Mutating a nanobody against a KTSC domain-containing protein

The target is a KTSC domain-containing protein from Roseomonas, possibly a single domain of it: MPQLNSSAIERIEHDPGSSLLAVWFRQESGRQRGPYLFQGVPRMLYEEFARSPSPGSFYNRRIKDRFRIAAWTDDPAGASLPGP

The starting nanobody, numbered sequentially rather than by an antibody scheme: QVQLVESGGGLVQAGASLRLSCAASGSIDFSTIRLMGWYRQAPGKQRELVAAISSTNGKTNYADSVKGRFTISRDRAKNMVYLQMNSLKPEDTAVYYCNFMYIIDNRLRSSWGQGTQVTVSS

In silico complex, binder last:
């Protein structure tokens, strides 16, 4: 059975100066996705996320669709296509 | 490390235009840059995003307060990022900072300029 949109959160980072939250996902295939850069994420919310025992649930409740995505890449290991 | 230097700030009247420039230099692989942007900070306020442009697909984001008045652009050949600021208002008064966000060794990194003052008098 194909597993669409099935991903686990691999890592998160926060840049305090810009309030950007970076989220990396790992798909069941083992492929890393991201980072996805979320704008305007307070440092306290990032710290709650970092300590969460259920990061996927936290992401869905508190991050997803709550903050605008500024930028992303399909493969942060360098598989991104050149820009226009 | 990337060094960023902003220029183009100054004192202007409401309704005027300014163009800010950000020169990037240093020993970094510019292909690692993911996002370039302008932030501003007024006295006693938190630094806020003004405009950003993705280096991978060129998508731009603007603060609602500047939409339609400000335009971010990039010159890849000169390693420059610009902010065209039209129809300036007193509430645009702030120090404007250039910021590059990049990925090195699968880690998020950023570089900031020293800032350039923009003052808009009524």
């Amino acid at each position: 059975m194909p597993q669409l949109n099935s991903s686990a959160i691999e890592r998160i980072e926060h840049d305090p100066g810009s309030s950007l939250l970076a989220v990396w996902f790992r798909q069941e295939s083992g492929r890393q996705r991201g980072p996805y850069l979320f704008q305007g994420v307070p440092r306290m919310l990032y710290e709650e996320f970092a300590r969460s025992p259920s990061p996927g649930s936290f992401y869905n409740r508190r991050i997803k669709d709550r903050f605008r995505i500024a930028a992303w890449t399909d493969d942060p290991a360098g598989a991104s296509l050149p820009g226009p | 490390q990337v060094q960023l230097v902003e220029s183009g700030g100054g004192l202007v009247q409401a309704g005027a235009s300014l163009r800010l420039s950000c020169a990037a230099s240093g020993s970094i692989d510019f292909s690692t840059i993911r996002l370039m942007g302008w932030y501003r900070q007024a006295p006693g306020k938190q630094r806020e995003l003004v405009a950003a442009i993705s280096s991978t697909n060129g998508k731009t984001n603007y603060a609602d307060s500047v939409k339609g008045r400000f335009t971010i652009s990039r010159d890849r050949a000169k390693n420059m990022v610009y902010l065209q600021m039209n129809s300036l208002k007193p509430e645009d008064t702030a120090v404007y900072y250039c910021n590059f966000m990049y990925i090195i060794d699968n880690r998020l990194r950023s570089s900031w300029g020293q800032g350039t003052q923009v003052t808009v008098s009524s």

Every structure and outcome here is a prediction, and none rests on a binding measurement.

Q: What does Met101Tyr do in the binder's CDR3?

A: Predicted binding is reduced, so the starting design remains the baseline. Met101 rests against target Asp15 and Leu20. Tyrosine keeps those contacts and adds hydrogen bonds to target Asp15 and Ser18, but binder Leu108 loses its packing against target Glu13. The rigid ring may disturb the loop's fit.

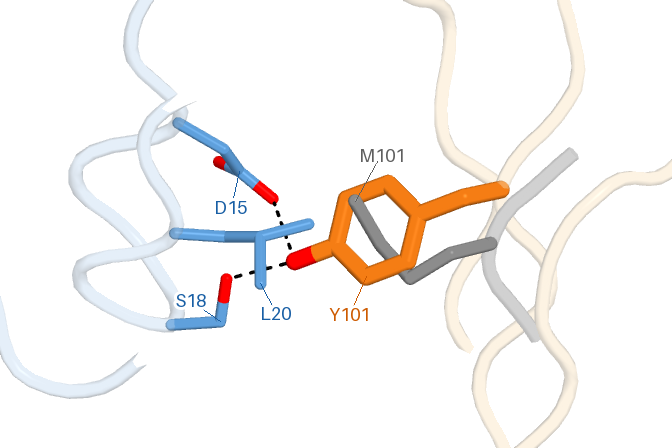
Met101Tyr, with the old side chain gray, the new one orange, and target Asp15, Ser18 and Leu20 blue. In every panel, a dashed line is a polar contact in that particular model; a bond that most other predictions lack is treated as absent in the text.

Q: How do Asn61Ala in CDR2 and Arg107Tyr in CDR3 fare together?

A: The candidate scores below the baseline. Arg107 forms a salt bridge with target Glu13 while lying near the like-charged target Arg11. Tyrosine leans on that arginine but gives up the bridge. Ala61 still grazes target Gln39 but no longer Arg68. The missing bridge is a plausible cost, though either mutation could be responsible.

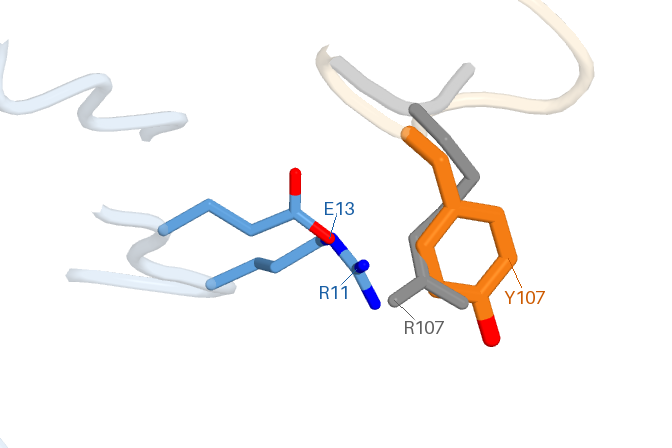
Arg107Tyr beside target Arg11 and Glu13.

Q: What happens with Leu108Asn in CDR3?

A: Predicted binding is much weaker. Leu108 lies against target Glu13 and hydrogen-bonds to it through the backbone. With asparagine, the binder cannot be placed reliably, which suggests that a short polar amide is a poor substitute for a hydrophobic side chain here.

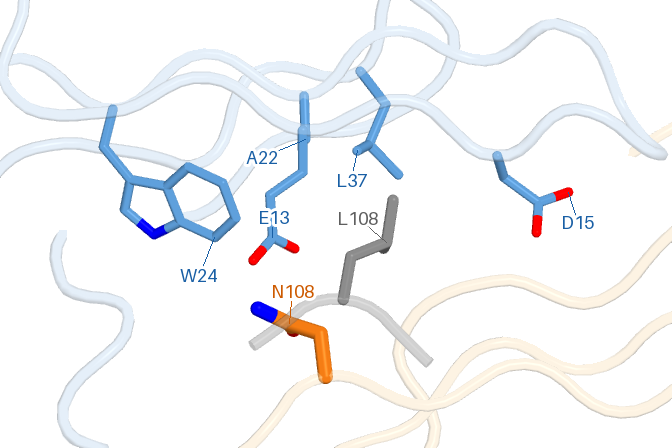
Leu108Asn laid onto the earlier pose, with target Glu13, Ala22, Trp24 and Leu37.

Q: What about Arg34Ala in CDR1 with Leu108Met in CDR3?

A: Predicted binding is improved, and both mutations enter the baseline. Met108 keeps leucine's contacts with target Glu13 and also reaches His14, Asp15, Leu20 and Ala22, as a flexible, unbranched chain might along a strand surface. Arg34 has no stable contact, whereas Ala34 brushes target Leu37 and Ala71. Binder Leu35 also gains target Leu20. The benefit cannot be assigned to either mutation alone.

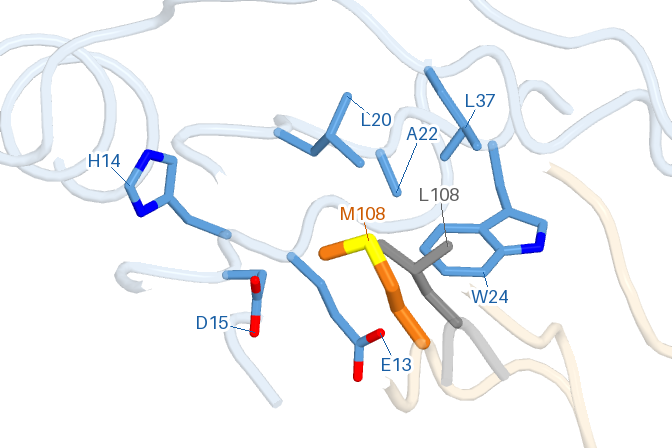
Leu108Met among target Glu13, His14, Asp15, Leu20 and Ala22.

Q: What comes of Ala34Val in CDR1 with Met101Trp in CDR3?

A: This pair scores far below the baseline. Ala34 sits lightly by target Leu37 and Ala71, and Met101 against target Asp15 and Leu20, but the candidate has no dependable pose to compare. Both replacements are bulkier, so crowding at either site is possible.

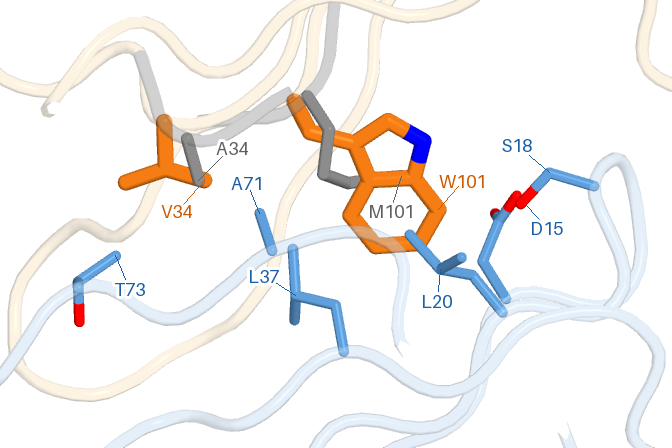
Met101Trp and Ala34Val with target Asp15, Leu20, Leu37 and Ala71.

Q: How does Lys59Tyr in CDR2 compare with the baseline?

A: Predicted binding is essentially unchanged, and the baseline keeps its lysine. Lys59 has no lasting partner, and tyrosine only skims target Ile69 and Ala70, apparently too lightly to matter.

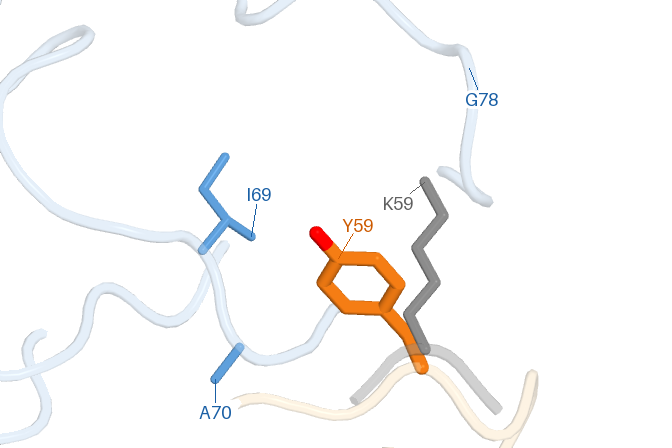
Lys59Tyr near target Ile69, Ala70 and Gly78.

Q: What is the effect of Met108Asn in CDR3?

A: Predicted binding is greatly reduced. Methionine spreads over target Glu13, His14, Asp15, Leu20 and Ala22, while asparagine again leaves the binder's placement uncertain. It probably lacks both the reach and the nonpolar surface to cover this patch.

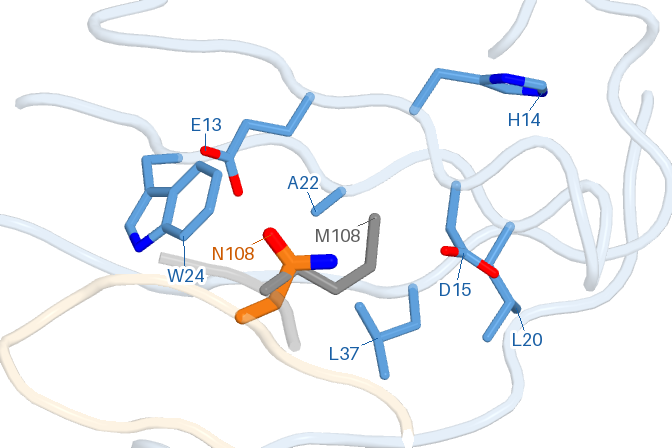
Met108Asn laid onto the earlier pose, with target Glu13, His14, Asp15, Leu20 and Ala22.

Q: And Met108Pro at the same position?

A: It is far inferior by the score, and no trustworthy pose emerges. Proline has no backbone NH and restricts the loop's shape, so it may disrupt the backbone hydrogen bond to target Glu13 as well as removing methionine's broad packing.

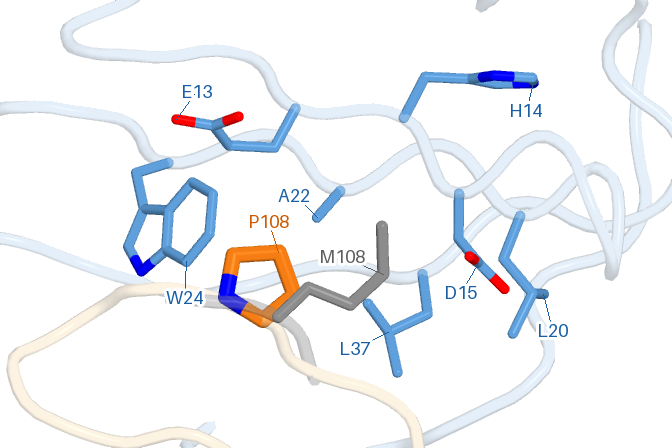
Met108Pro with target Glu13, His14, Asp15, Leu20 and Ala22.

Q: What does Ser54Pro do in CDR2?

A: Predicted binding is much stronger, and Pro54 joins the baseline. Serine grazes target Ala70, Ala71 and Trp72, and proline only the alanines. The gains lie nearby: binder Asn57 settles against target Trp72 and bonds to it backbone to backbone, and binder Lys59 makes a similar hydrogen bond with target Ala70. Binder Leu35 loses target Leu37. Proline may hold CDR2 in a shape that pairs with the target's strand.

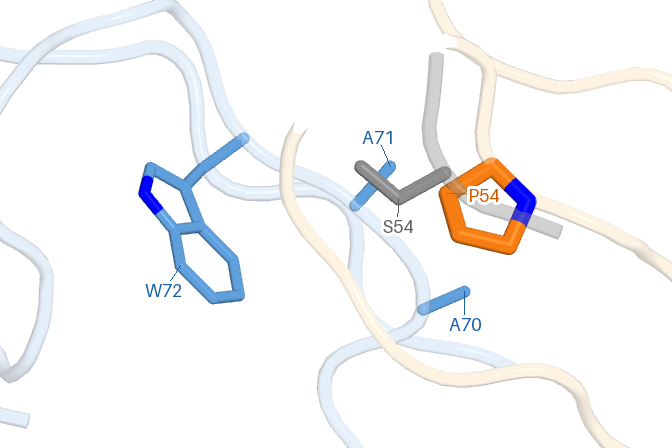
Ser54Pro beside target Ala70, Ala71 and Trp72.

Q: How does Ala52Leu in CDR2 fare?

A: It scores below the baseline. Leucine presses on target Gln39, which alanine hardly reaches. CDR1 gains contacts with target Leu37 and Trp72, but binder Leu35 leaves target Ala71, and binder Asn57 loses its bond and packing with target Trp72. The added bulk seems to disturb the strand pairing.

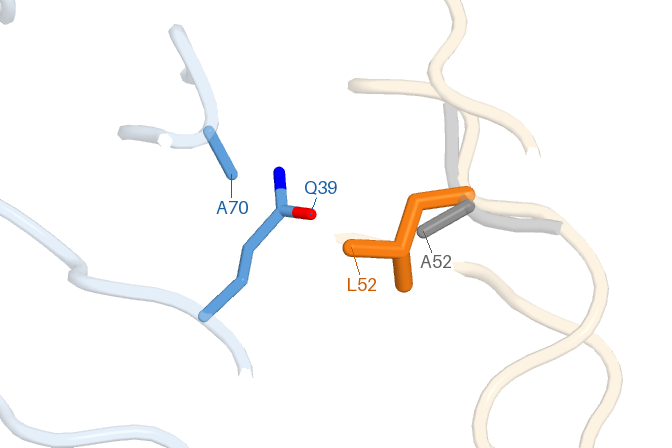
Ala52Leu next to target Gln39 and Ala70.

Q: What follows from Ala34Asp in CDR1?

A: Predicted binding is sharply reduced. Alanine's light contact with target Leu37 and Ala71 disappears, and binder Leu35 also comes away from target Ala71. A carboxylate is costly to bury beside nonpolar residues, which may explain why small contact changes accompany so large a drop.

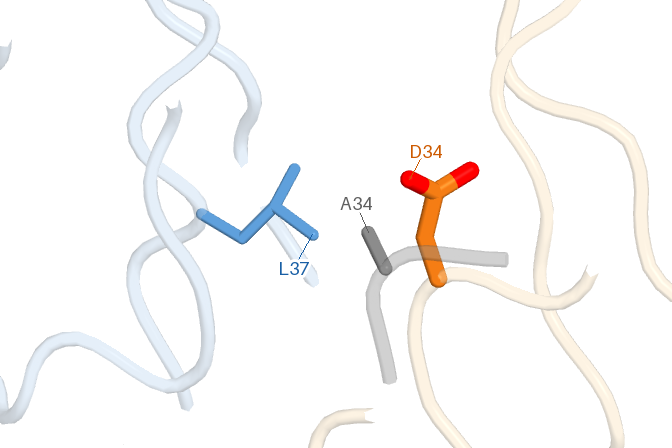
Ala34Asp near target Leu37.

Q: What do Pro54Thr and Asn61Tyr do together in CDR2?

A: The candidate falls far below the baseline. Thr54 keeps a faint contact with target Ala71 but not Ala70. Tyr61 trades asparagine's hydrogen bond to target Gln39 and packing on Arg68 for contact with Ile69 and Ala70. Binder Tyr62 and Asp64 gain a hydrogen bond and a salt bridge, respectively, to target Arg68, and binder Ala34 meets target Trp72. However, binder Asn57 lets go of that tryptophan. The lost pairing may outweigh the gains, though neither mutation is tested alone.

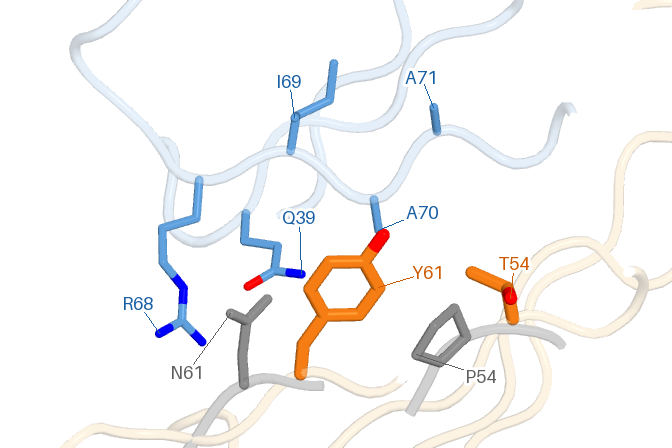
Asn61Tyr and Pro54Thr with target Gln39, Arg68, Ile69, Ala70 and Ala71.

Q: What about Lys59Tyr in CDR2 with Tyr102Leu in CDR3?

A: The pair scores above the baseline and is carried forward. Tyr59 retains the backbone bond to target Ala70 and lays its ring against Ile69 and Trp72. Binder Asn61 gains a hydrogen bond to the backbone of target Ile69, while binder Met108 loses target Leu20. Lys59Tyr is neutral on the earlier baseline, so Pro54 may now position it better. Yet Tyr102Leu could contribute indirectly, although neither residue at 102 holds a target contact.

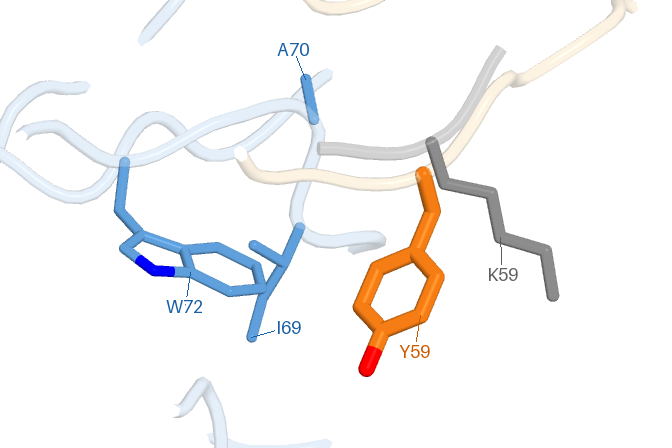
Lys59Tyr with target Ile69, Ala70 and Trp72.

Q: What results from Ala52Ile in CDR2 with Met108Glu in CDR3?

A: Predicted binding is far weaker, and the binder adopts a different pose. Glu108 abandons methionine's patch around target Glu13 and Asp15 for Ala8, Gln27 and the backbone of Glu28. Binder position 52 moves from the edge of target Gln39 onto Trp72. Repulsion from the acidic patch is a reasonable guess, but bulk at 52 may also matter.

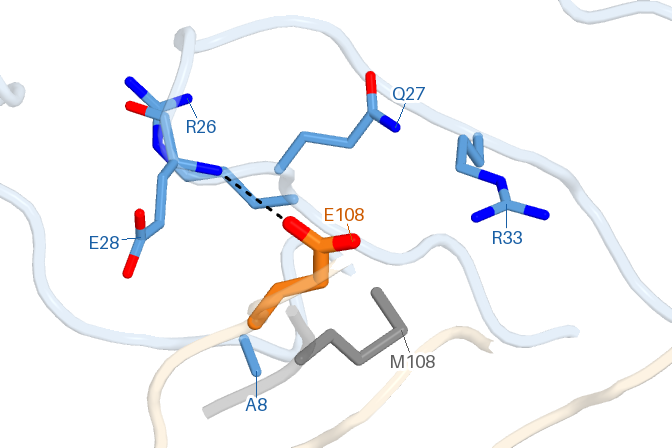
Met108Glu, with the old binder laid onto the new pose, near target Ala8, Gln27 and Glu28.

Q: How do Leu35Pro in CDR1 and Pro54Arg in CDR2 fare?

A: They are far inferior by the score, and the pose shifts. Pro35 keeps target Ala70 but exchanges Leu20 and Ala71 for Leu37. Arg54 goes well beyond proline's light contacts, running along target Ala71, Trp72 and Thr73 to hydrogen-bond with the backbone of Asp75. Binder Ser110 gains a bond to target Asp15. Still, binder Asn57 loses target Trp72 and binder Tyr59 loses target Ile69, suggesting that the new contacts cannot replace a well-seated CDR2.

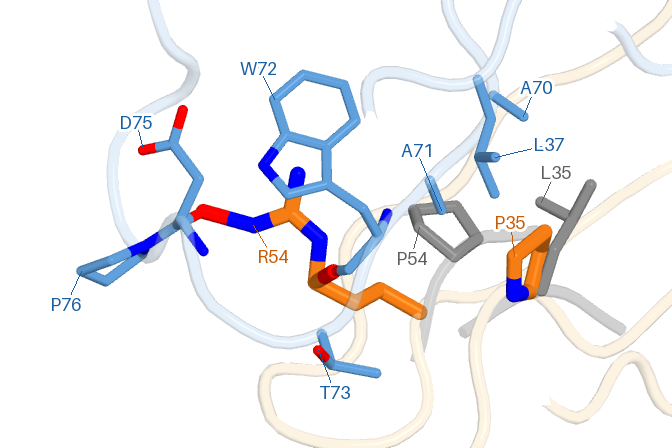
Pro54Arg and Leu35Pro with target Leu37, Ala70, Ala71, Trp72, Thr73 and Asp75.

Q: What is the effect of Tyr59Arg in CDR2?

A: It scores about level with the baseline, which keeps Tyr59. Arginine gives up the ring's packing against target Ile69 and Trp72 but preserves the backbone bond to Ala70. The main chain therefore seems to matter more here than the particular side chain.

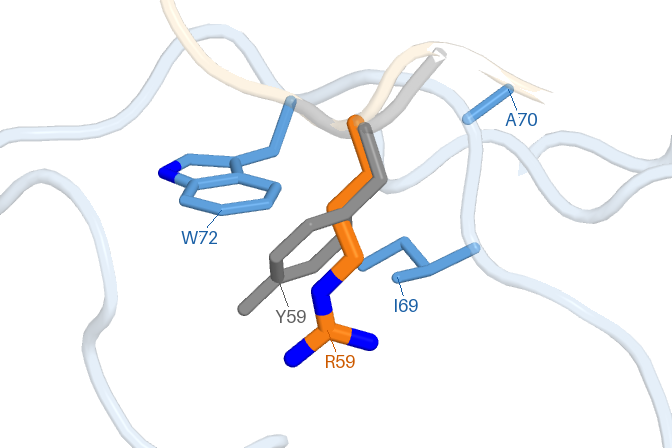
Tyr59Arg beside target Ile69, Ala70 and Trp72.

Q: What happens with Gly58Trp in CDR2?

A: Predicted binding is reduced. Glycine only brushes target Ala70, Ala71 and Trp72, whereas tryptophan packs against Ala70 and Trp72 and hydrogen-bonds to the backbone of Ile69. Meanwhile binder Asn57 loses its hold on target Trp72, and binder Tyr59 leaves target Ile69. Glycine's small size or backbone freedom probably lets its neighbours fit.

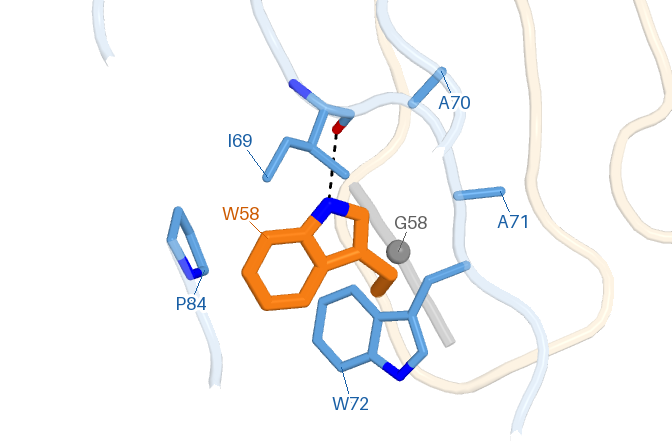
Gly58Trp with target Ile69, Ala70, Ala71 and Trp72.

Q: What comes of Leu35Val in CDR1 with Pro54Asn in CDR2?

A: The candidate scores below the baseline. The shorter Val35 keeps target Ala70 but misses Leu20 and Ala71. Asn54 engages more than proline does, bonding to the backbone of target Ala70 and resting on Ala71. Binder Tyr39 gains a bond to the backbone of target Ser18, and binder Met108 regains target Leu20. Again, however, binder Asn57 and Tyr59 lose target Trp72 and Ile69, respectively. A looser CDR2, reduced CDR1 packing or both could explain the result.

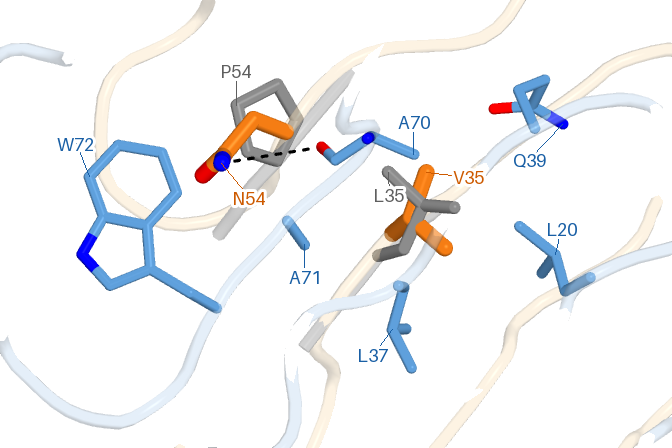
Leu35Val and Pro54Asn with target Leu20, Ala70, Ala71 and Trp72.

The best design overall carries Arg34Ala, Ser54Pro, Lys59Tyr, Tyr102Leu and Leu108Met. It scores far above the starting nanobody, and its interface is predicted with confidence.

Its sequence: QVQLVESGGGLVQAGASLRLSCAASGSIDFSTIALMGWYRQAPGKQRELVAAIPSTNGYTNYADSVKGRFTISRDRAKNMVYLQMNSLKPEDTAVYYCNFMLIIDNRMRSSWGQGTQVTVSS

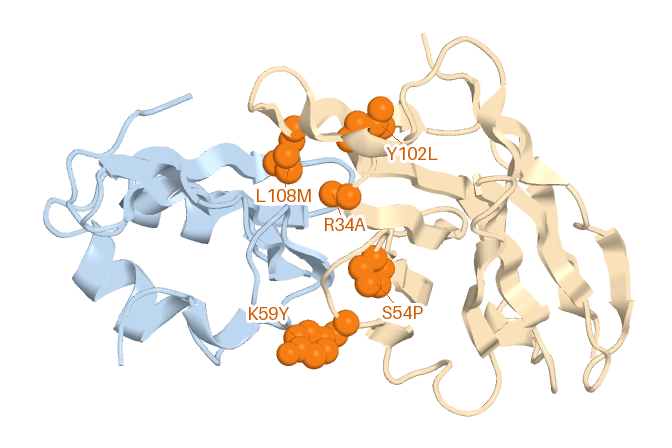
The whole final complex, with the target pale blue, the binder pale orange and the side chains that differ from the start as orange spheres.

The predictions favor a binder whose CDR2 pairs with the target's backbone, joining binder positions 57 and 59 to target Trp72 and Ala70. Proline at 54 appears to support this, along with small residues at 52 and 58, while 59 accepts tyrosine or arginine. Every candidate that loses the Asn57 pairing scores lower, even when it adds other contacts.

In CDR3, they favor flexible hydrophobic side chains: Met108 across target Glu13, His14, Asp15, Ala22 and Leu37, and Met101 against target Asp15 and Leu20. In CDR1, they favor a small, uncharged Ala34 beside Leu35, which covers target Leu20, Ala70 and Ala71. Other modelled contacts, untested by mutation, include binder Asn106 with target Arg11 and Trp24, binder Tyr39 and Trp112 with target Ser18, and binder Asp64 with target Arg68.

The predictions argue against asparagine or proline at binder position 108, aspartate at 34, tyrosine at 101 and added bulk at 52 or 58. Glutamate at 108, tryptophan at 101 and replacements for Leu35 or Pro54 also look unfavorable, although that evidence comes from paired mutations.